# Mutations in a minibinder designed against ribosome-binding factor A

The target is ribosome-binding factor A from unclassified Candidatus Omnitrophota.

Target sequence: MGRIDRVNQEVKKEVSRVIFQELSDPRLSLVTITSVDVSRDLRNAKIKFSVLGEEKQIQAAQNALNSARGLIRKFVGKNVRMRYTPEINFEYDQSLASSARIDQTLQEIDDERQEDHSGNKEE

Starting binder sequence: SKEKAERIRALITQIANTIDFVYANLAFLAALGDGQEEERDFTRFLIELQLGKIDELMAELKSLVDQVGDPKFRRQFNILEAKVKDNKERLQ

In silico complex, binder last:
């Protein structure tokens, strides 16, 4: 594993950590960082993400990541050993098409409330 | 109050969605084969982060549900609590 590949992996883990541990924005709760490509001169990082959800969730996640870019860069510079802290740019990963449903637990909660008046199964 | 009930509903939604994300990642983790150790390590790392966030949100939810005292919210909390326990058991 080359040094740039290790840097990419460490940035990927730190950005993921910051999203879940340091940021309180619920729009990011369904985000996965899918790839990191730090330039060889360490000046720029292209970070791709996916979102478990539909286009509305994707746009919300993009907006939230853009708003948090400075704070995320600060944590990356603090916690990843690099000579320079790259400028960070977030891109939606268009190569991933997800159709997985994310509301199964919430549907179960709603069904439980409505079953208060429903009949029991006879079989 | 109305403000606490709105926060409770927001927390339930966020926690429920994150629980489902954990289930999706658990399924992905189980589908990874030999030679994908880096992806397996990252997926476990992500699940641990998600569960940590769920624990934080569940603590806030419990406090609000206790304060409001509505048995409907209590039942919803209990459903979420059971699913979080199941998430953690499947990670082992």
């Amino acid at each position: 594993m080359g040094r740039i590949d290790r840097v990419n992996q460490e940035v990927k883990k730190e950005v993921s950590r910051v999203i879940f541990q340091e940021l309180s924005d619920p729009r990011l709760s369904l985000v996965t960082i899918t790839s990191v490509d730090v330039s060889r001169d360490l000046r720029n990082a292209k970070i791709k993400f996916s979102v478990l959800g539909e286009e509305k969730q994707i746009q919300a996640a993009q907006n939230a990541l853009n708003s948090a870019r400075g704070l995320i860069r600060k944590f990356v510079g603090k916690n990843v050993r690099m000579r320079y802290t790259p400028e960070i740019n977030f891109e939606y990963d268009q190569s991933l098409a997800s159709s997985a449903r994310i509301d199964q637990t919430l549907q179960e909660i709603d069904d439980e409330r409505q079953e208060d008046h429903s009949g029991n199964k006879e079989e | 109050s109305k403000e606490k009930a709105e926060r409770i509903r927001a927390l339930i939604t966020q926690i429920a969605n994150t629980i489902d994300f954990v289930y999706a990642n658990l399924a992905f983790l189980a589908a990874l084969g030999d030679g994908q150790e880096e992806e397996r390590d990252f997926t476990r790392f992500l699940i641990e982060l998600q569960l940590g966030k769920i624990d934080e949100l569940m603590a806030e939810l419990k406090s609000l549900v206790d304060q409001v005292g509505d048995p409907k919210f209590r039942r919803q909390f209990n459903i979420l609590e059971a699913k979080v326990k199941d998430n953690k058991e499947r990670l082992q």

All structures and effects described here are computational predictions, with no experimental confirmation.

## p.Glu38Asp + p.Phe42Leu + p.Phe45Arg

For this variant, predicted binding to the target is much lower. On the starting binder's helix 2, Glu38 meets target Gln9, Phe42 lies against target Lys12, Lys13 and Ser16, and Phe45 against Lys13. The variant cannot be placed reliably; losing aromatic surface and adding positive charge beside lysines may both contribute.

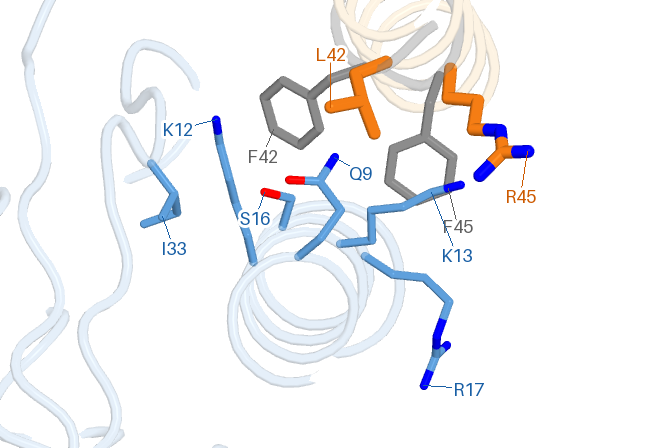
p.Phe42Leu + p.Phe45Arg overlaid on the earlier pose near target Lys12, Lys13 and Ser16, with old side chains gray, new ones orange and target residues blue. In every panel, a dashed line is a polar contact in that particular model; the text goes by what most predictions agree on, which may be fewer bonds.

## p.Gln14Trp + p.Phe42Tyr + p.Ile79Lys

This variant is predicted to be affinity-enhancing and becomes the parent sequence. In a shifted pose, Trp14 on binder helix 1 extends its contact from target Pro26 to Ser24 and Asp25. Binder Tyr42 keeps an aromatic ring against target Lys12 and adds hydrogen bonds to Ser16 and the Ile33 backbone. On binder helix 3, position 79 loses target Ile109. Either aromatic mutation could explain the gain.

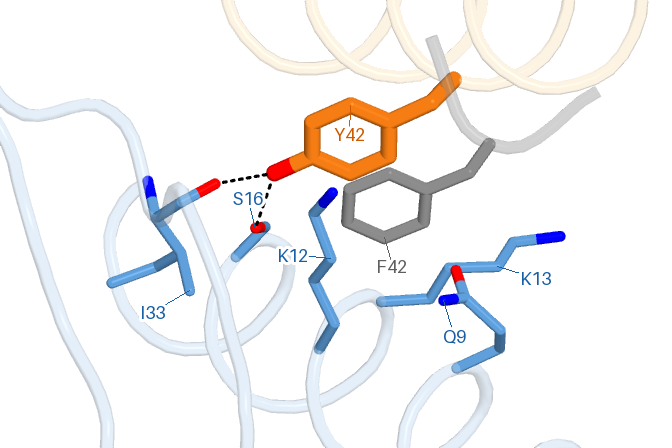
p.Phe42Tyr beside target Lys12, Ser16 and Ile33.

## p.Asp20Asn + p.Glu38Lys + p.Tyr42Glu

The computed effect on binding is strongly unfavorable. Binder Glu42 trades tyrosine's packing and hydrogen bonds for a salt bridge with target Lys12, apparently a poor exchange. However, binder Lys38 also lacks a stable partner, Asn20 only grazes the target, and the shifted binder loses contacts with target Arg101 and Thr105.

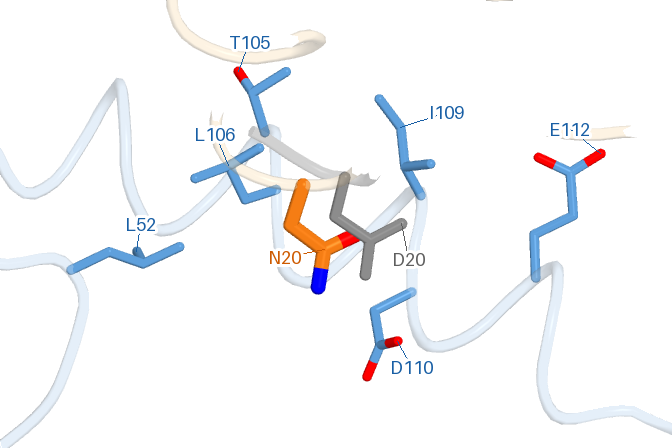
p.Asp20Asn near target Leu52, Leu106 and Ile109.

## p.Asn17Asp

With this mutation, the parent sequence is expected to be outperformed as a binder, and Asp17 is carried forward. On binder helix 1, Asn17 rests against target Leu30, whereas Asp17 only brushes Ser29 and Leu30. These contacts do not explain the gain.

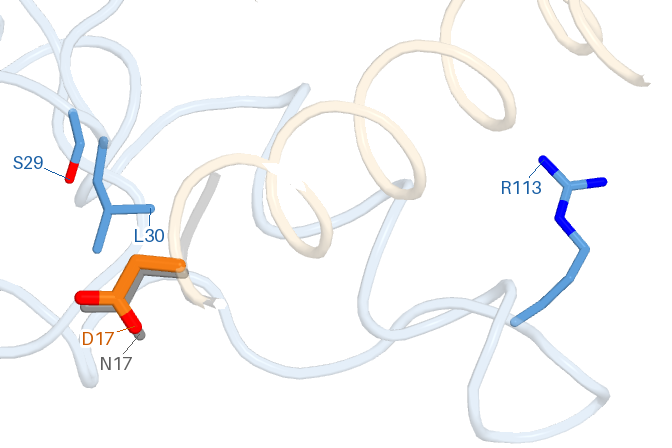
p.Asn17Asp near target Ser29, Leu30 and Arg113.

## p.Phe45Thr + p.Leu49Gln + p.Lys53Arg

For these mutations, modelled binding is far lower, and no dependable pose emerges. In the parent sequence, Phe45 covers target Lys13, Leu49 nestles among target Ser16, Arg17, Phe20 and Gln21, and Lys53 is peripheral. Polar replacements at 45 and 49 probably weaken the hydrophobic face of helix 2.

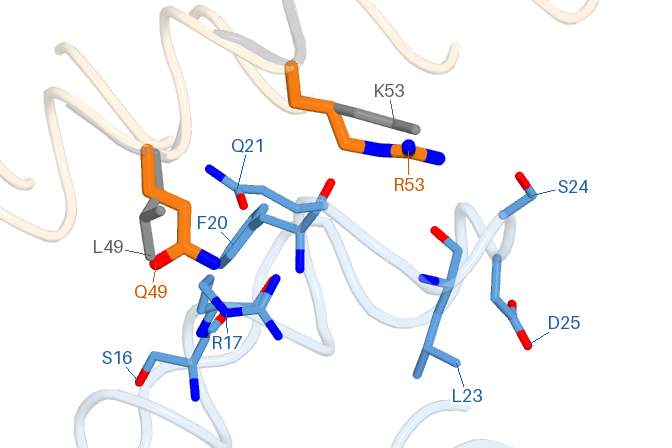
p.Leu49Gln + p.Lys53Arg overlaid on the earlier pose near target Arg17, Phe20 and Ser24.

## p.Phe21Tyr + p.Leu46Glu + p.Leu49Met

The prediction classifies this variant as strongly affinity-reducing. As the pose shifts, binder Tyr21 adds contact with target Thr32, and binder Met49 loses target Ser16. Binder Glu46 hydrogen-bonds to target Thr32 but gives up leucine's packing against Phe20. Burying a carboxylate there may be costly, though its effect is not isolated.

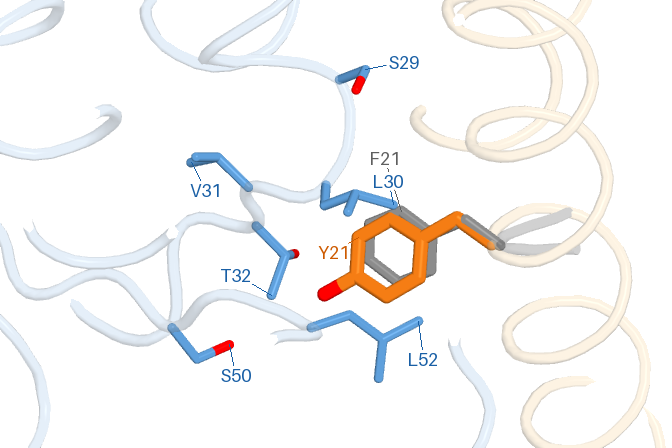
p.Phe21Tyr near target Leu30, Thr32 and Leu52, with the old binder overlaid on the new pose.

## p.Thr18Leu + p.Phe21Leu + p.Leu49Phe

The predicted effect on binding is highly unfavorable. Binder Leu18 and Leu21 both reach target Phe20, but position 21 loses target Val31 and Leu52, and binder Phe49 loses target Ser16 and Phe20. The rearranged pose suggests that shape matters beyond hydrophobicity.

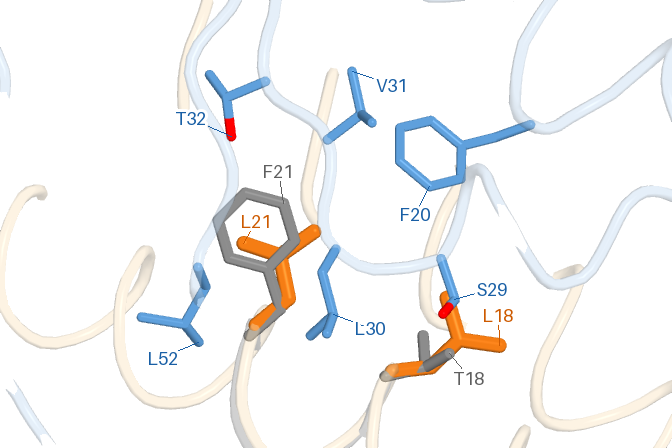
p.Thr18Leu + p.Phe21Leu near target Phe20, Ser29 and Leu30, with the old binder overlaid on the new pose.

## p.Asp20Asn + p.Phe21Val + p.Ala24Val

This variant is expected to bind better than the parent sequence, which it replaces. Binder Asn20 engages target Thr105 and Ile109, where aspartate has no stable partner. Binder Val21 retains target Leu30 and Leu52 while releasing Val31, and binder Val24 fits against target Leu52 and Ile102. Redistributing bulk and removing a charge may let helix 1 settle better in the shifted pose.

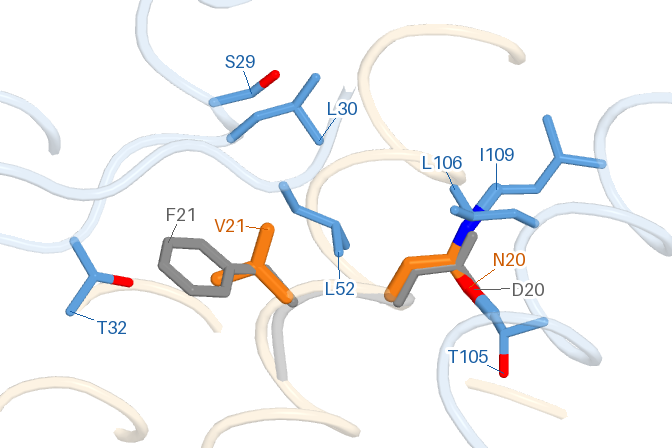
p.Asp20Asn + p.Phe21Val near target Leu30, Leu52, Thr105 and Ile109, with the old binder overlaid on the new pose.

## p.Arg9Gly + p.Tyr42Ile + p.Leu49Phe

For this combination, computed binding is much lower, with no reliable placement. Binder Arg9 has no lasting target contact, but glycine may destabilize helix 1. Isoleucine cannot reproduce the side-chain hydrogen bonds of binder Tyr42, and phenylalanine may crowd the site of binder Leu49.

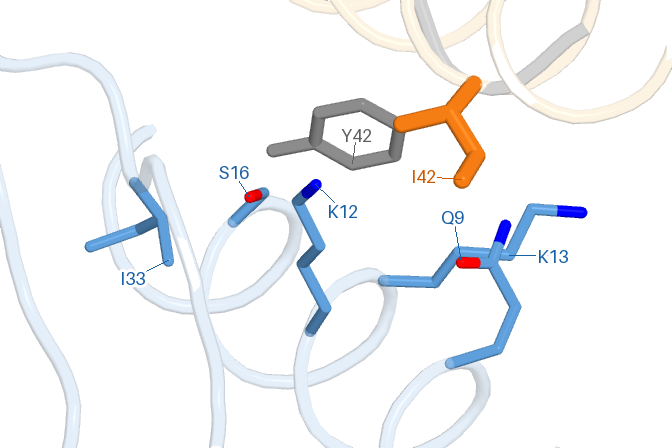
p.Tyr42Ile overlaid on the earlier pose near target Lys12, Ser16 and Ile33.

## p.Asp17Ile

This mutation is modelled as strongly affinity-reducing. Binder Ile17 keeps target Leu30 and adds Ile102, but the pose moves and binder Lys53 loses its hydrogen bond to target Ser24. A branched hydrophobic side chain may seat the helix less well than a small polar one.

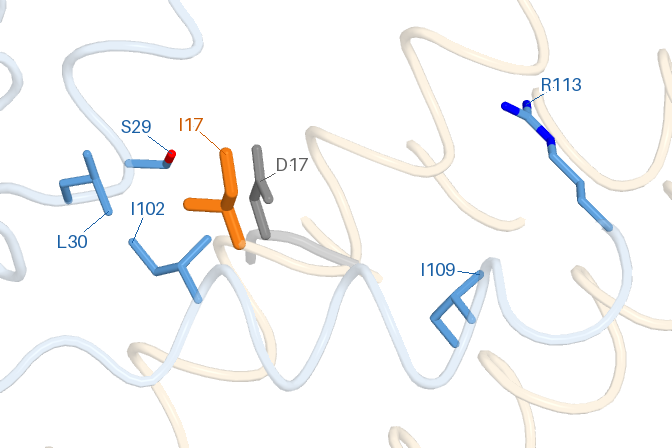
p.Asp17Ile near target Leu30 and Ile102.

## p.Trp14Met + p.Glu38Lys + p.Lys72Ala

The expected effect on binding is very unfavorable. Binder Met14 retains only Pro26 of the target loop that tryptophan covers. Binder Lys38 reverses a charge and leaves target Gln9, while binder Ala72 loses faint contact with target Glu115 and Asp116. The pose shifts, and reduced loop coverage is one plausible cause of the decline.

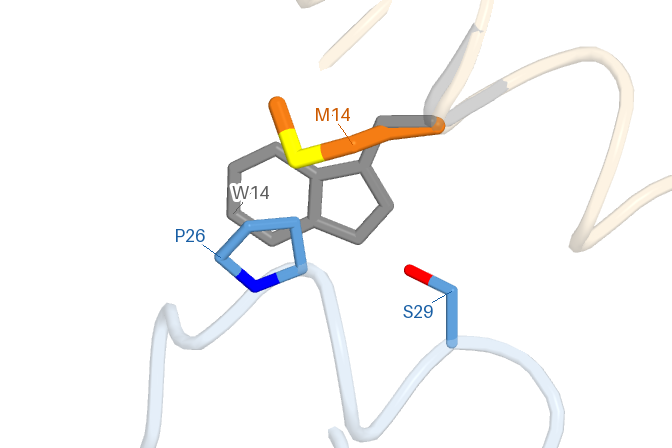
p.Trp14Met near target Pro26 and Ser29, with the old binder overlaid on the new pose.

## p.Asp17Glu + p.Asn25Ser + p.Tyr42Asn

If these mutations are made, the parent sequence is predicted to remain by far the better binder. The variant has no trustworthy pose. Binder Asn42 is probably too short to replace tyrosine, although lengthening binder Asp17 beside target Leu30, or shortening binder Asn25 near target Thr32, may contribute.

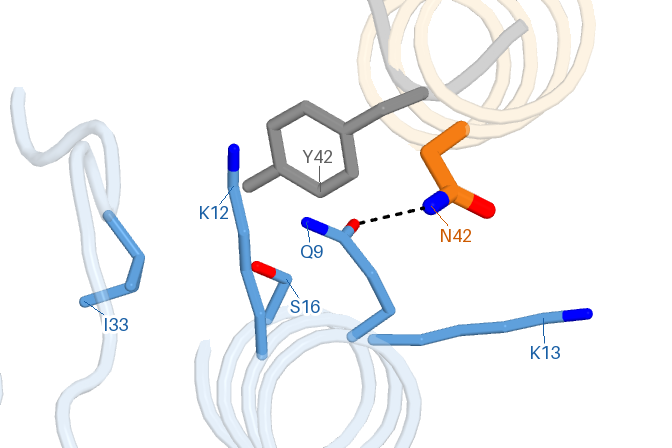
p.Tyr42Asn with target Lys12, Ser16 and Ile33.

## p.Asp17Asn

For this reversion, predicted binding is steady, and the parent sequence keeps Asp17. Both side chains lie against target Leu30, so aspartate's earlier advantage seems to depend on context. The hydrogen bond from binder Lys53 to target Ser24 disappears without evident cost.

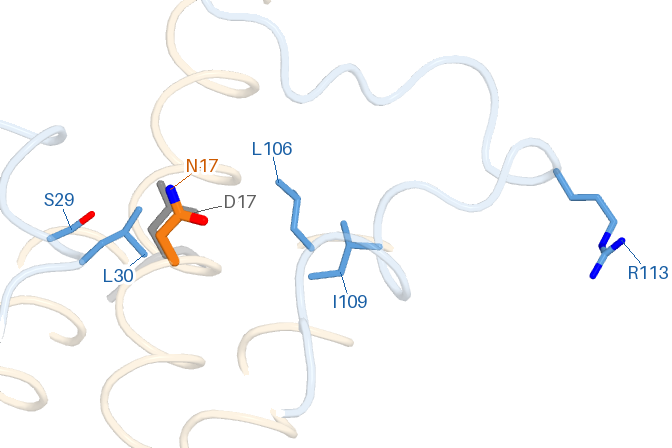
p.Asp17Asn near target Ser29, Leu30 and Arg113.

## p.Tyr42Arg

This mutation is computed to be strongly affinity-reducing, leaving no credible pose. Here the loss of binder Tyr42 is isolated. Its ring lies against target Lys12 and Lys13 while its hydroxyl reaches Ser16 and the Ile33 backbone; arginine likely loses that fit and repels the lysines.

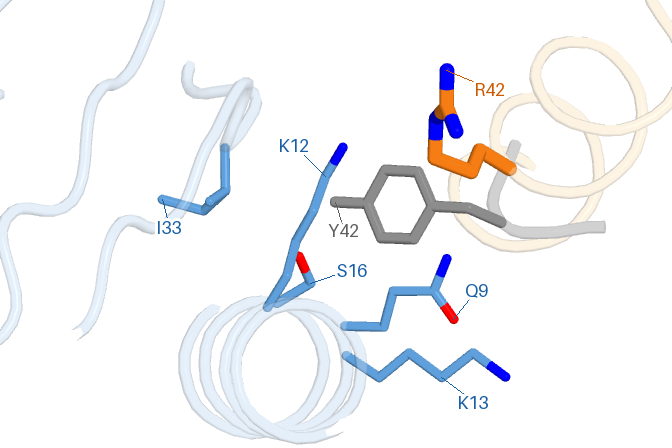
p.Tyr42Arg with target Lys12, Lys13, Ser16 and Ile33.

## p.Lys53Asn + p.Lys79His + p.Lys83His

The modelled effect on binding is unfavorable. Salt bridges vanish between binder Lys79 and target Glu115, and between binder Lys83 and target Glu108 and Glu112. Binder position 53 also loses target Ser24. Shorter, mostly neutral histidines probably complement the acidic target helix poorly.

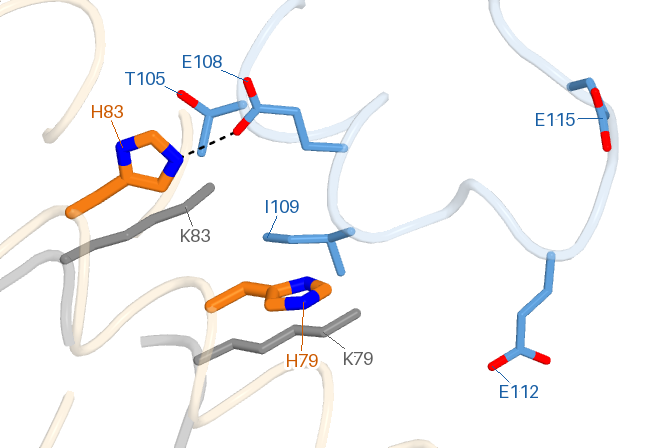
p.Lys79His + p.Lys83His near target Glu108, Glu112 and Glu115.

## p.Val21Ala

With this mutation, the parent sequence is expected to be matched as a binder, and it is retained. Binder Ala21 keeps target Leu30 but loses Leu52, while binder Leu80 gains target Ile109. Position 21 apparently needs little bulk in this background.

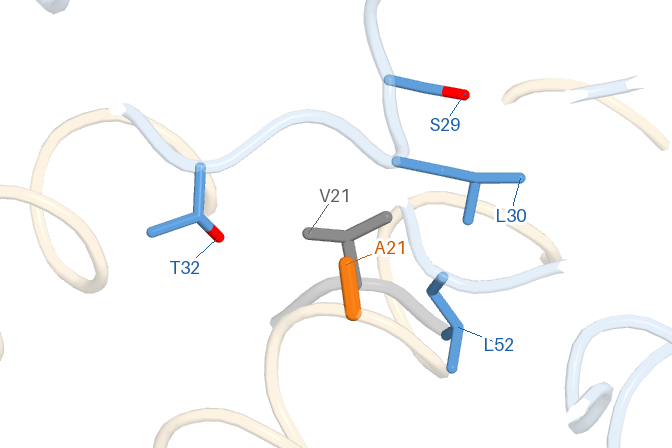
p.Val21Ala near target Leu30 and Leu52.

## p.Thr13Arg + p.Ser63Glu + p.Asn87Gln

For this variant, predicted binding is about the same, and the mutations are not kept. As the pose shifts, binder position 13 exchanges a glancing contact with target Arg113 for one with Leu106. Binder positions 63 and 87 have no stable target partners, which may explain their tolerance.

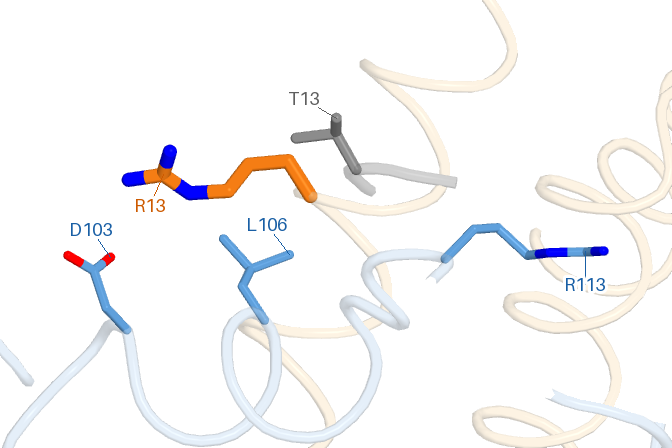
p.Thr13Arg near target Asp103, Leu106 and Arg113.

## The resulting design

The best design carries p.Gln14Trp + p.Asn17Asp + p.Asp20Asn + p.Phe21Val + p.Ala24Val + p.Phe42Tyr + p.Ile79Lys. It is predicted to bind far better than the starting binder, with a confidently modelled interface.

Final binder sequence: SKEKAERIRALITWIADTINVVYVNLAFLAALGDGQEEERDYTRFLIELQLGKIDELMAELKSLVDQVGDPKFRRQFNKLEAKVKDNKERLQ

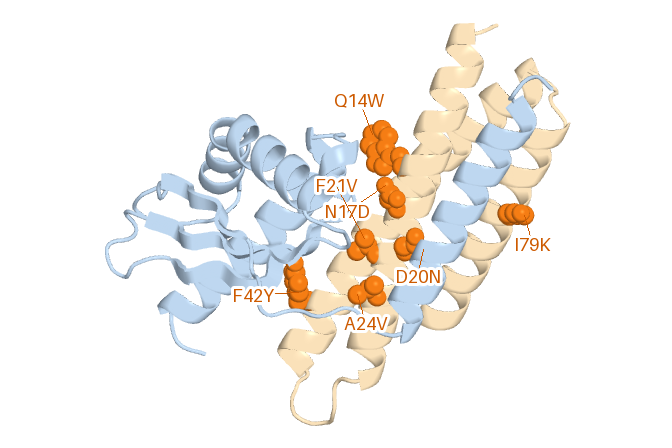
The final complex, with the target pale blue, the binder pale orange and side chains that differ from the start as orange spheres.

On binder helix 2, the predictions favor Tyr42, which combines aromatic packing with hydrogen bonding. They also favor hydrophobic Phe45, Leu46 and Leu49 along the target helix bearing Lys13 and Phe20, although that evidence comes from combined mutations.

On helix 1, they favor small, polar Asp or Asn at 17 and accept Val or Ala at 21. Grouped mutations support Trp14 over the target's Ser24–Pro26 loop, neutral Asn20 against target Thr105 and Ile109, and Val24 against target Leu52 and Ile102. On helix 3, they likewise support Lys79 and Lys83 opposite the target's glutamates.

The predictions most directly disfavor arginine at binder position 42 and isoleucine at 17. Other nonaromatic residues at 42, polar residues at 45, 46 or 49, and phenylalanine at 49 occur only in variants predicted to bind far worse, and are best avoided.